# A helical minibinder on a VRR-NUC domain protein

The surface covered by this binder, on a VRR-NUC domain-containing protein from Bacteroidales, combined proline-rich loops, a short strand and helical segments. The 67-residue binder laid two helices across it. All structures were modeled, and every binding effect described here is a prediction drawn from them.

Target sequence: MIDITNCFSDVYDSQSVDIIEIDSEKYNILKYELTFNVWKGKAIQNTFGGKTLVDVDGKASFAELAIVDYLQRNGWNARWIGTYGRPPMTPFMLTEWNDVCYKEQVHVPITDIDIHNTLVGIAKLNGNRFSGCWDVVAWKNGNILFLEAKRNKRDRIRSTQIKWLKASLAYGLKCSNFIIIQWDIK

Starting binder: SKKEEIAKEIQKELIKIYYKLFLKVIKYFDDNDDDDDEAEEEMDKAYETLYKIHEFAMKQVEEAAKQ

The predicted pose of the binder on its target:
């Protein structure tokens, strides 16, 4: 089992297990609970539909990109997967957010062939679409992780994200390749 | 081998090209988007065509490295 708790040590609160049901079968998914500092600095105009800003070492960020940053600091490659709109085979892939609209962001595609083929293979089993791909893809030494950021306990894994998990399991991944990041601010 | 290393380099470039073209298709349909089902079907067909071209090219490069 891949342990990435040290990547989040500065913001880590606890861990638990969520149960996700797929076709009347129950699957255990690891969940980390994180607390970020709320951003109190200069406002930005482009908040991607009003997303909460968090403070990562003096920079305004979104929770998903904070997760990417913490993973990258610890030797992981990572991308925030943007599935806004209807991109069937290649989503937007971001590592940072500039104060511009989503289409004007600097996109950083995954060029690791094995990871690329894994993502496309899962999407093919998911109706040829990236819809429901979890927020963050991370990889290191041939290991791949999907991380889904949910703010507080009211946010739930959506049916499209369950379909992505189902397709990933059909592709050959395991529940241990998936982590829910339940986050809040202070 | 040298052939396999070159093939991997070519495949990485194919992935970059695929991503660029995919983003152009997104922009085209977003700039001309309407709500009807025919526009959505045209968009899905364009994406599928791009993927098939990409998949074929990736496979051809891999097969060439084996020969």
């Amino acid at each position: 089992m891949i342990d990435i708790t040290n990547c989040f040590s500065d913001v880590y609160d606890s861990q638990s297990v969520d149960i996700i049901e797929i076709d009347s079968e129950k699957y255990n998914i690891l969940k980390y609970e994180l607390t970020f500092n709320v951003w109190k600095g200069k406002a930005i105009q482009n908040t991607f539909g009003g997303k909460t800003l968090v403070d990562v070492d003096g920079k305004a960020s979104f929770a998903e990109l904070a997760i990417v940053d913490y993973l990258q600091r610890n030797g992981w490659n990572a991308r925030w997967i943007g599935t806004y709109g209807r991109p069937p085979m290649t989503p937007f892939m971001l590592t940072e957010w500039n104060d511009v609209c989503y289409k004007e962001q600097v996109h950083v595609p995954i060029t690791d062939i094995d990871i690329h083929n894994t993502l496309v293979g899962i999407a093919k089993l998911n109706g040829n679409r990236f819809s429901g791909c979890w927020d963050v893809v991370a990889w290191k030494n041939g290991n791949i992780l999907f991380l889904e950021a949910k703010r507080n306990k009211r946010d739930r894994i959506r049916s499209t994200q369950i379909k992505w998990l189902k397709a990933s399991l059909a592709y050959g991944l395991k529940c241990s390749n998936f982590i829910i990041i339940q986050w809040d601010i202070k | 081998s040298k052939k396999e290393e070159i093939a991997k380099e070519i495949q990485k470039e194919l992935i970059k090209i695929y991503y660029k073209l995919f983003l152009k298709v997104i922009k085209y349909f977003d700039d001309n988007d309407d709500d009807d089902d025919e526009a959505e079907e045209e968009m899905d067909k364009a994406y599928e065509t791009l993927y098939k071209i990409h998949e074929f090219a990736m496979k051809q490069v891999e097969e060439a490295a084996k020969q």

Each step altered the incumbent, the best design so far, and was compared with it. Substitutions always refer to the binder.

## The target's loops and flanking charges

In step 1, Tyr19→Met + Asp30→Glu sharply lowered predicted affinity. On the binder's first helix, Tyr19 had rested against target Thr90, His107 and Pro109 and hydrogen-bonded to the Met93 backbone, while Asp30 formed a salt bridge with target Lys103. Glutamate kept the charge, but methionine had neither ring nor hydroxyl, making it the likelier culprit. No reliable complex emerged, and the starting design stayed.

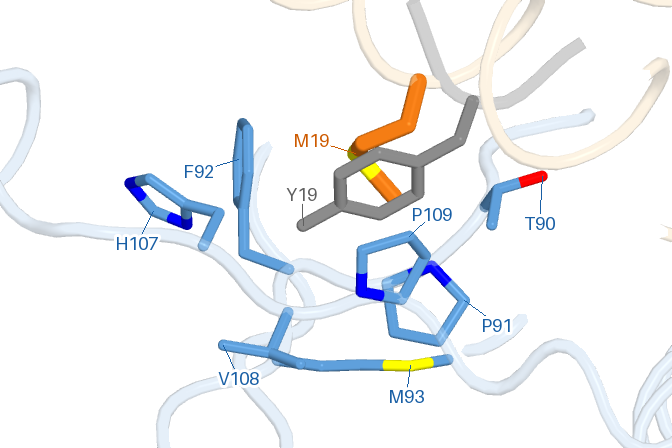
Tyr19→Met near target Thr90, Met93, His107 and Pro109, with the old side chain gray, the new one orange and target residues blue. Throughout, dashed lines are the polar contacts of just the one model drawn; the description keeps to bonds found in a majority of the models.

Step 2 altered the binder by Tyr19→Gln + Asp30→Phe + Tyr51→Trp, and its predicted grip loosened greatly. Glutamine lacked the flat face of Tyr19, and phenylalanine could not pair with target Lys103. Tryptophan added bulk on the second helix, where Tyr51 had met target Met89 and Val120. The discarded variant had no dependable placement from which to separate these effects.

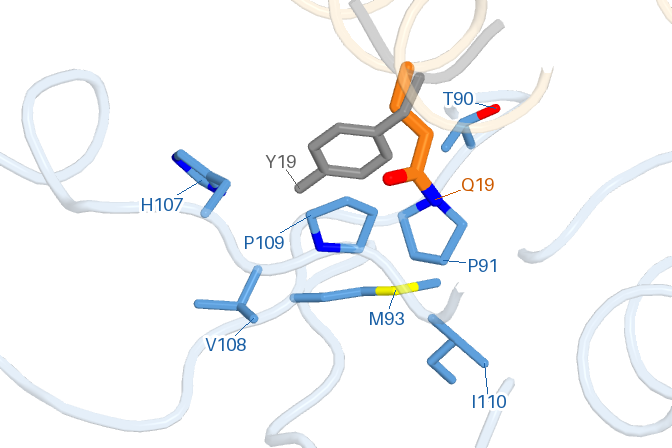
Tyr19→Gln beside target Thr90, Met93, His107 and Pro109.

Once step 3 introduced Leu23→Val + Tyr47→Gln + Tyr51→Glu, computed affinity was far lower. Binder Leu23 had lain against target Phe92 and His107, and Tyr47 against Pro88. Shortening the leucine and replacing both tyrosines with smaller polar residues probably removed too much hydrophobic contact. The complex became uncertain, and the incumbent stood.

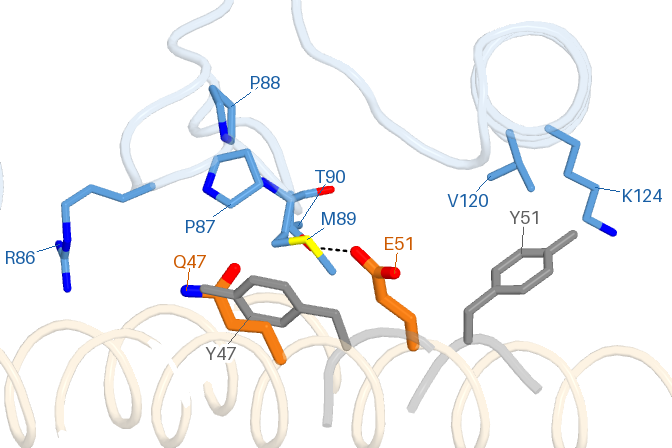
Tyr47→Gln and Tyr51→Glu near target Pro88, Met89 and Val120.

For Lys8→Met + Asp30→Gln + Glu40→Val, in step 4, the predicted effect on binding was strongly unfavorable. Methionine might have preserved the contact of Lys8 with target Ile113, but the other substitutions neutralized the partners of target Lys103 and Arg86. Losing both salt bridges plausibly explained why this rejected variant found no convincing fit.

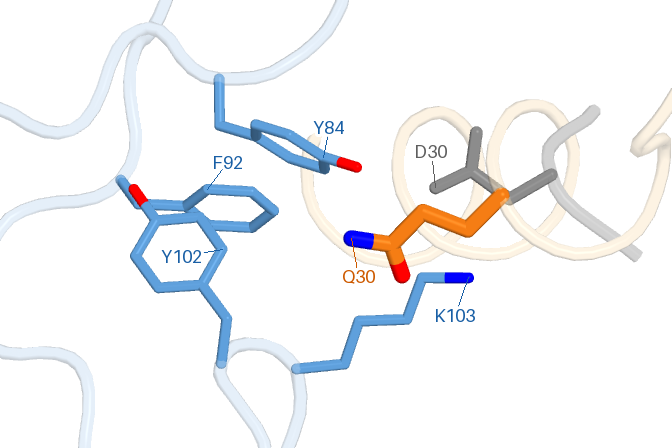
Asp30→Gln near target Phe92 and Lys103, with the variant overlaid on the earlier pose.

Where step 5 made Asp30→Trp + Tyr51→Glu + His54→Gln, modeled affinity fell steeply. The acid facing target Lys103 and the ring against Met89 and Val120 were both gone. Glutamine also replaced a second-helix histidine that had hydrogen-bonded to target His116. With no trustworthy structure, no single substitution could be blamed, and none was kept.

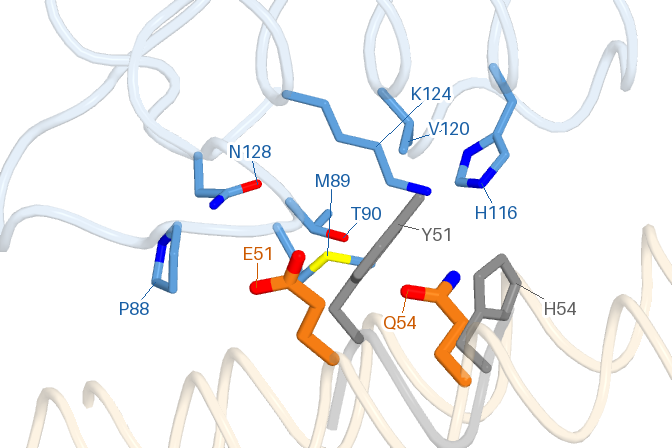
Tyr51→Glu and His54→Gln near target Met89, His116 and Val120.

## The edges of the interface

In step 6, Lys8→Arg + Ile26→Glu + His54→Lys greatly raised predicted affinity. Arg8 kept the contact with target Ile113 and added a salt bridge to Asp114. Ile26 had leaned on target Phe92, whereas Glu26 paired with Arg86 and lay against Lys103, an acid between basic neighbors. Lys54 retained the hydrogen bond to target His116. The new ion pairs offered a likely explanation, although neither was tested alone. This design became the incumbent.

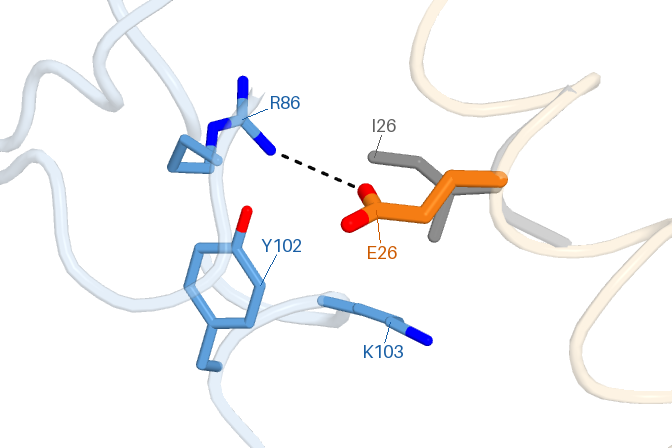
Ile26→Glu near target Arg86 and Lys103, with the old binder overlaid on the new pose.

Step 7 changed the second helix by Asp44→Gln + Glu55→Met, and the computed grip weakened greatly. Neither residue at position 44 made lasting contact with the target. Glu55 had formed a salt bridge with target Lys124, but Met55 only grazed that residue and Val120. An ion pair had apparently been surrendered for little packing in return, and the variant was set aside.

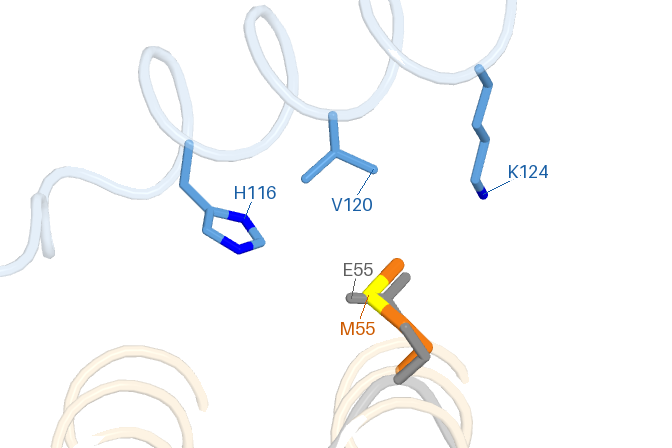
Glu55→Met beside target His116, Val120 and Lys124.

With Lys16→Ile + Tyr18→His + Asp36→Ser in place at step 8, predicted affinity was higher. Ile16 met target Thr111 as lysine had, now without a charge. His18 scarcely reached target Thr90, giving up the tyrosine's packing and hydrogen bond, and loop position 36 still had no steady partner. Meanwhile, binder Tyr19 left Thr90, settled against His107 and hydrogen-bonded to the Pro91 backbone. That shift may have helped, though the contacts did not clearly explain the gain. All three substitutions were carried forward.

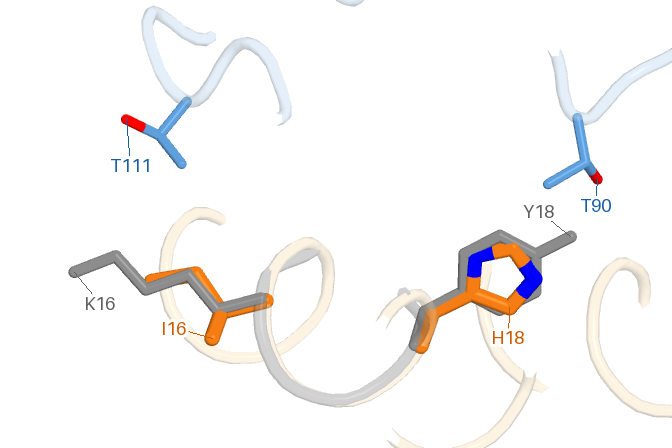
Lys16→Ile and Tyr18→His beside target Thr111 and Thr90.

## Along the two binder helices

The modeled effect of step 9, Gln11→Ile + Ile15→Thr + Tyr47→Phe, was highly unfavorable to binding. Binder Gln11 had touched target Ile113, Ile15 had sat against Thr111 and His116, and Tyr47 by then rested on Pro87. Phenylalanine preserved the ring, so the smaller, more polar Thr15 was a reasonable suspect. No credible complex was available to check this, and the incumbent remained.

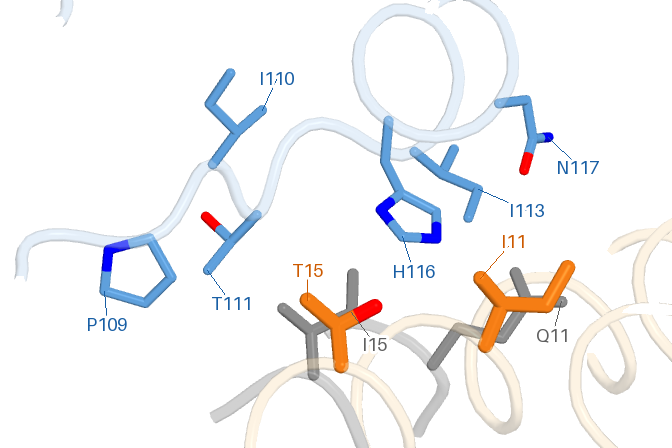
Gln11→Ile and Ile15→Thr near target Thr111, Ile113 and His116.

Where step 10 made Lys12→Arg + Tyr19→Phe, predicted affinity dropped sharply. Arg12 kept the contact with target Thr111 and added Ile113. Phe19 still lay against target His107 and Pro109 but, lacking a hydroxyl, lost the hydrogen bond to the Pro91 backbone.

Other contacts also shifted. Target Arg86 lost binder Phe22 and Glu26 and paired with Asp44, while binder Asp30 stopped packing against Lys103. Binder Glu55 gained a hydrogen bond to target His116 and contact with Val120. The hydroxyl may therefore have helped position the whole binder, although Arg12 could have contributed to the loss. Both substitutions were dropped.

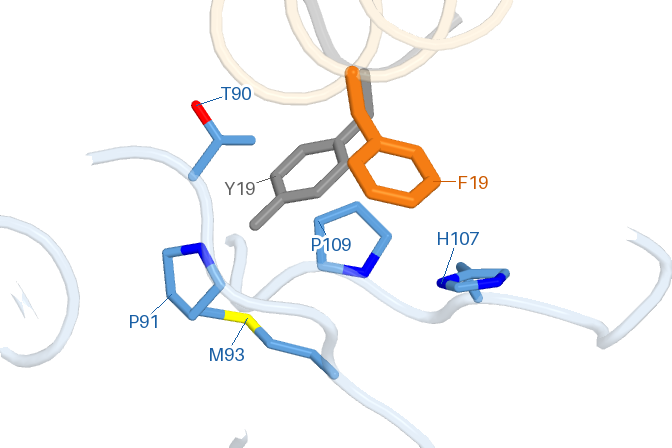
Tyr19→Phe beside target Pro91, His107 and Pro109.

In step 11, Gln11→Leu + Glu26→Lys + Tyr51→Lys lowered computed affinity by a wide margin. Leucine seemed compatible with target Ile113, but Lys26 put a positive charge where an acid had met Arg86 and Lys103. Lys51 removed the ring against target Met89. Repulsion and lost packing were plausible causes, but the binder could not be placed reliably and the variant was abandoned.

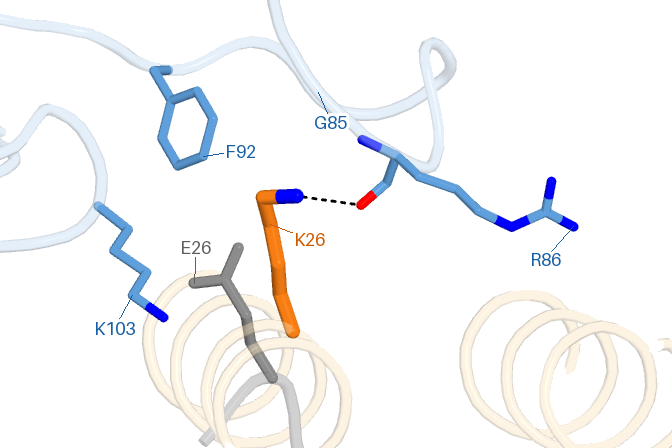
Glu26→Lys near target Arg86 and Lys103.

Step 12 altered the binder by Asp44→Gln + Glu55→Met, and its predicted grip tightened. The same pair had fared badly in step 7, but in this incumbent Glu55 had no salt bridge to lose and merely brushed target His116, Val120 and Lys124. Met55 packed against His116, joined by binder Met58, while Gln44 just skimmed target Pro87. Methionine apparently paid off once it could reach the histidine without sacrificing an ion pair. This variant became the incumbent.

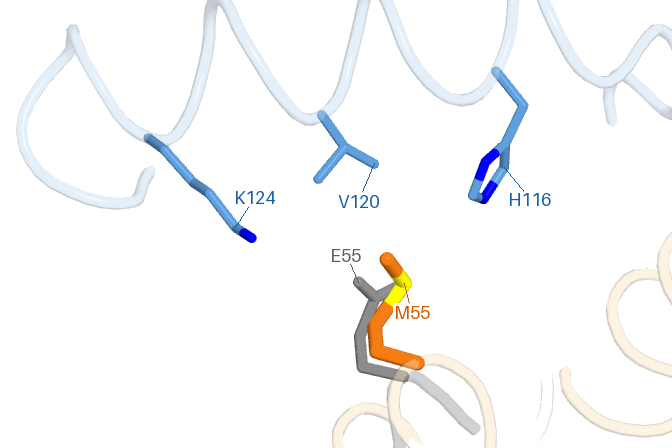
Glu55→Met near target His116, Val120 and Lys124.

## Around target His116 and the proline-rich loop

Once step 13 installed Ile15→Glu + Asp30→Arg + Met58→Ala, expected affinity was much lower. Glu15 brought charge into the packing against target Thr111 and His116, and Ala58 was probably too short to reach that histidine. Arg30 set a like charge opposite target Lys103. Any of these could have accounted for the lack of a well-defined complex, and none was retained.

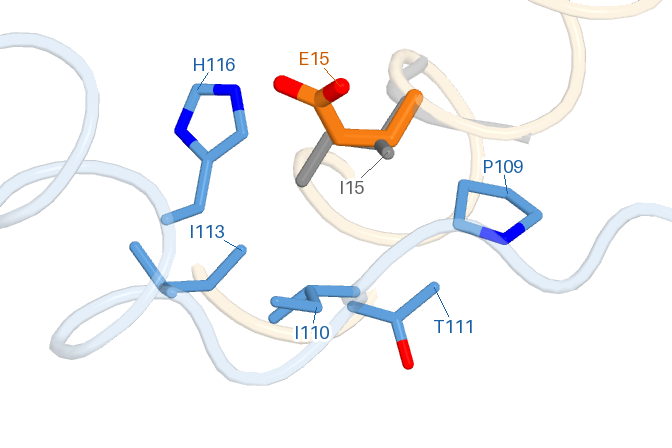
Ile15→Glu near target Thr111 and His116, with the variant overlaid on the earlier pose.

For step 14, Ile15→Met + Glu26→Ala + Lys54→Asn, the computed effect on binding was severely unfavorable. Methionine stayed hydrophobic but lacked the branched shape of Ile15. Alanine could not maintain the salt bridges Glu26 then made with both target Arg86 and Lys103, and asparagine may have been too short to bond to His116. The binder's placement was unresolved, so these remained inferences, and the incumbent held.

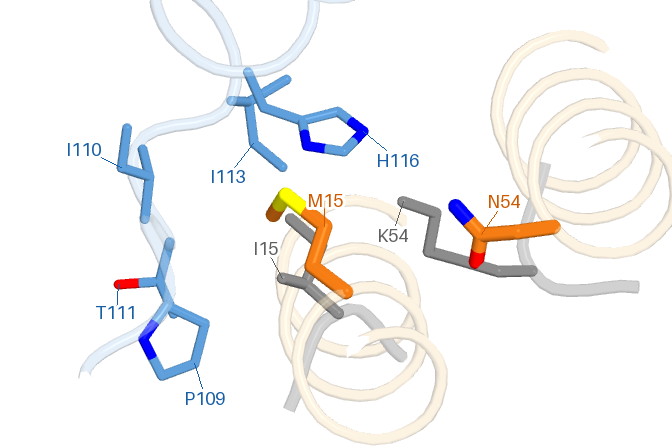
Ile15→Met and Lys54→Asn near target Thr111 and His116.

Where step 15 made Lys12→Leu + Phe22→Asp + Tyr47→Gly, predicted affinity plunged. Binder Lys12 had lain along target Thr111 and Ile113, Phe22 had covered Arg86, Pro87 and Thr90, and Tyr47 had also met Pro87. Removing both rings probably left that loop unsupported, and glycine tends to destabilize helices. The variant gave no dependable complex and was discarded.

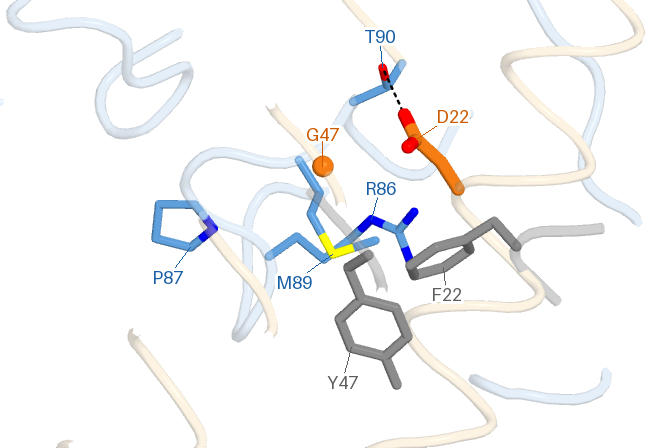
Phe22→Asp and Tyr47→Gly near target Arg86, Pro87 and Thr90.

In step 16, Lys12→Tyr + His18→Leu + Tyr51→Trp greatly reduced modeled affinity. His18 had hardly touched target Thr90, so it had little contact to lose. Larger rings replaced Lys12 beside target Thr111 and Ile113, and Tyr51 beside Met89. Crowding was possible, but no reliable structure showed it, and the incumbent was kept.

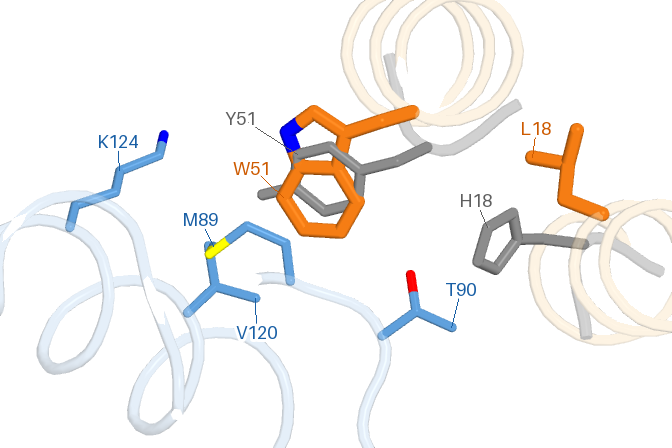
His18→Leu and Tyr51→Trp near target Thr90 and Met89, with the variant overlaid on the earlier pose.

## The whole interface

The best design came from step 12 and carried Lys8→Arg + Lys16→Ile + Tyr18→His + Ile26→Glu + Asp36→Ser + Asp44→Gln + His54→Lys + Glu55→Met. Its interface was modeled with confidence, and it was predicted to bind far better than the starting design.

Final binder: SKKEEIAREIQKELIIIHYKLFLKVEKYFDDNDDDSDEAEEEMQKAYETLYKIKMFAMKQVEEAAKQ

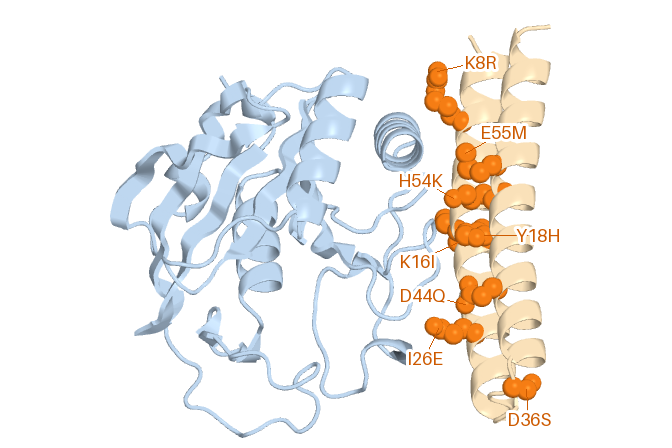
The final complex, with the target pale blue, the binder pale orange and side chains differing from the start shown as orange spheres.

Because substitutions always came in groups, the preferences of individual positions remained inferences. At the center, the predictions favored tyrosine at binder position 19, with its ring against target His107 and Pro109 and its hydroxyl bonded to the backbone. They favored aromatic Phe22, Tyr47 and Tyr51 over the target loop from Arg86 to Thr90, with Leu23 beside His107. Target Arg86 and Lys103 were best met by acids, binder Glu26 and Asp30.

Around target His116, the favored arrangement combined hydrophobic Ile15, Met55 and Met58 with a hydrogen bond from Lys54, although Met55 was favored only once Glu55 had lost its salt bridge. Binder Arg8, Gln11, Lys12 and Ile16 supplied packing along target Thr111 and Ile113. The predictions argued against removing the Tyr19 hydroxyl, placing neutral or positive residues at Glu26 or Asp30, making position 15 polar, and stripping or enlarging the rings that covered the proline-rich loop.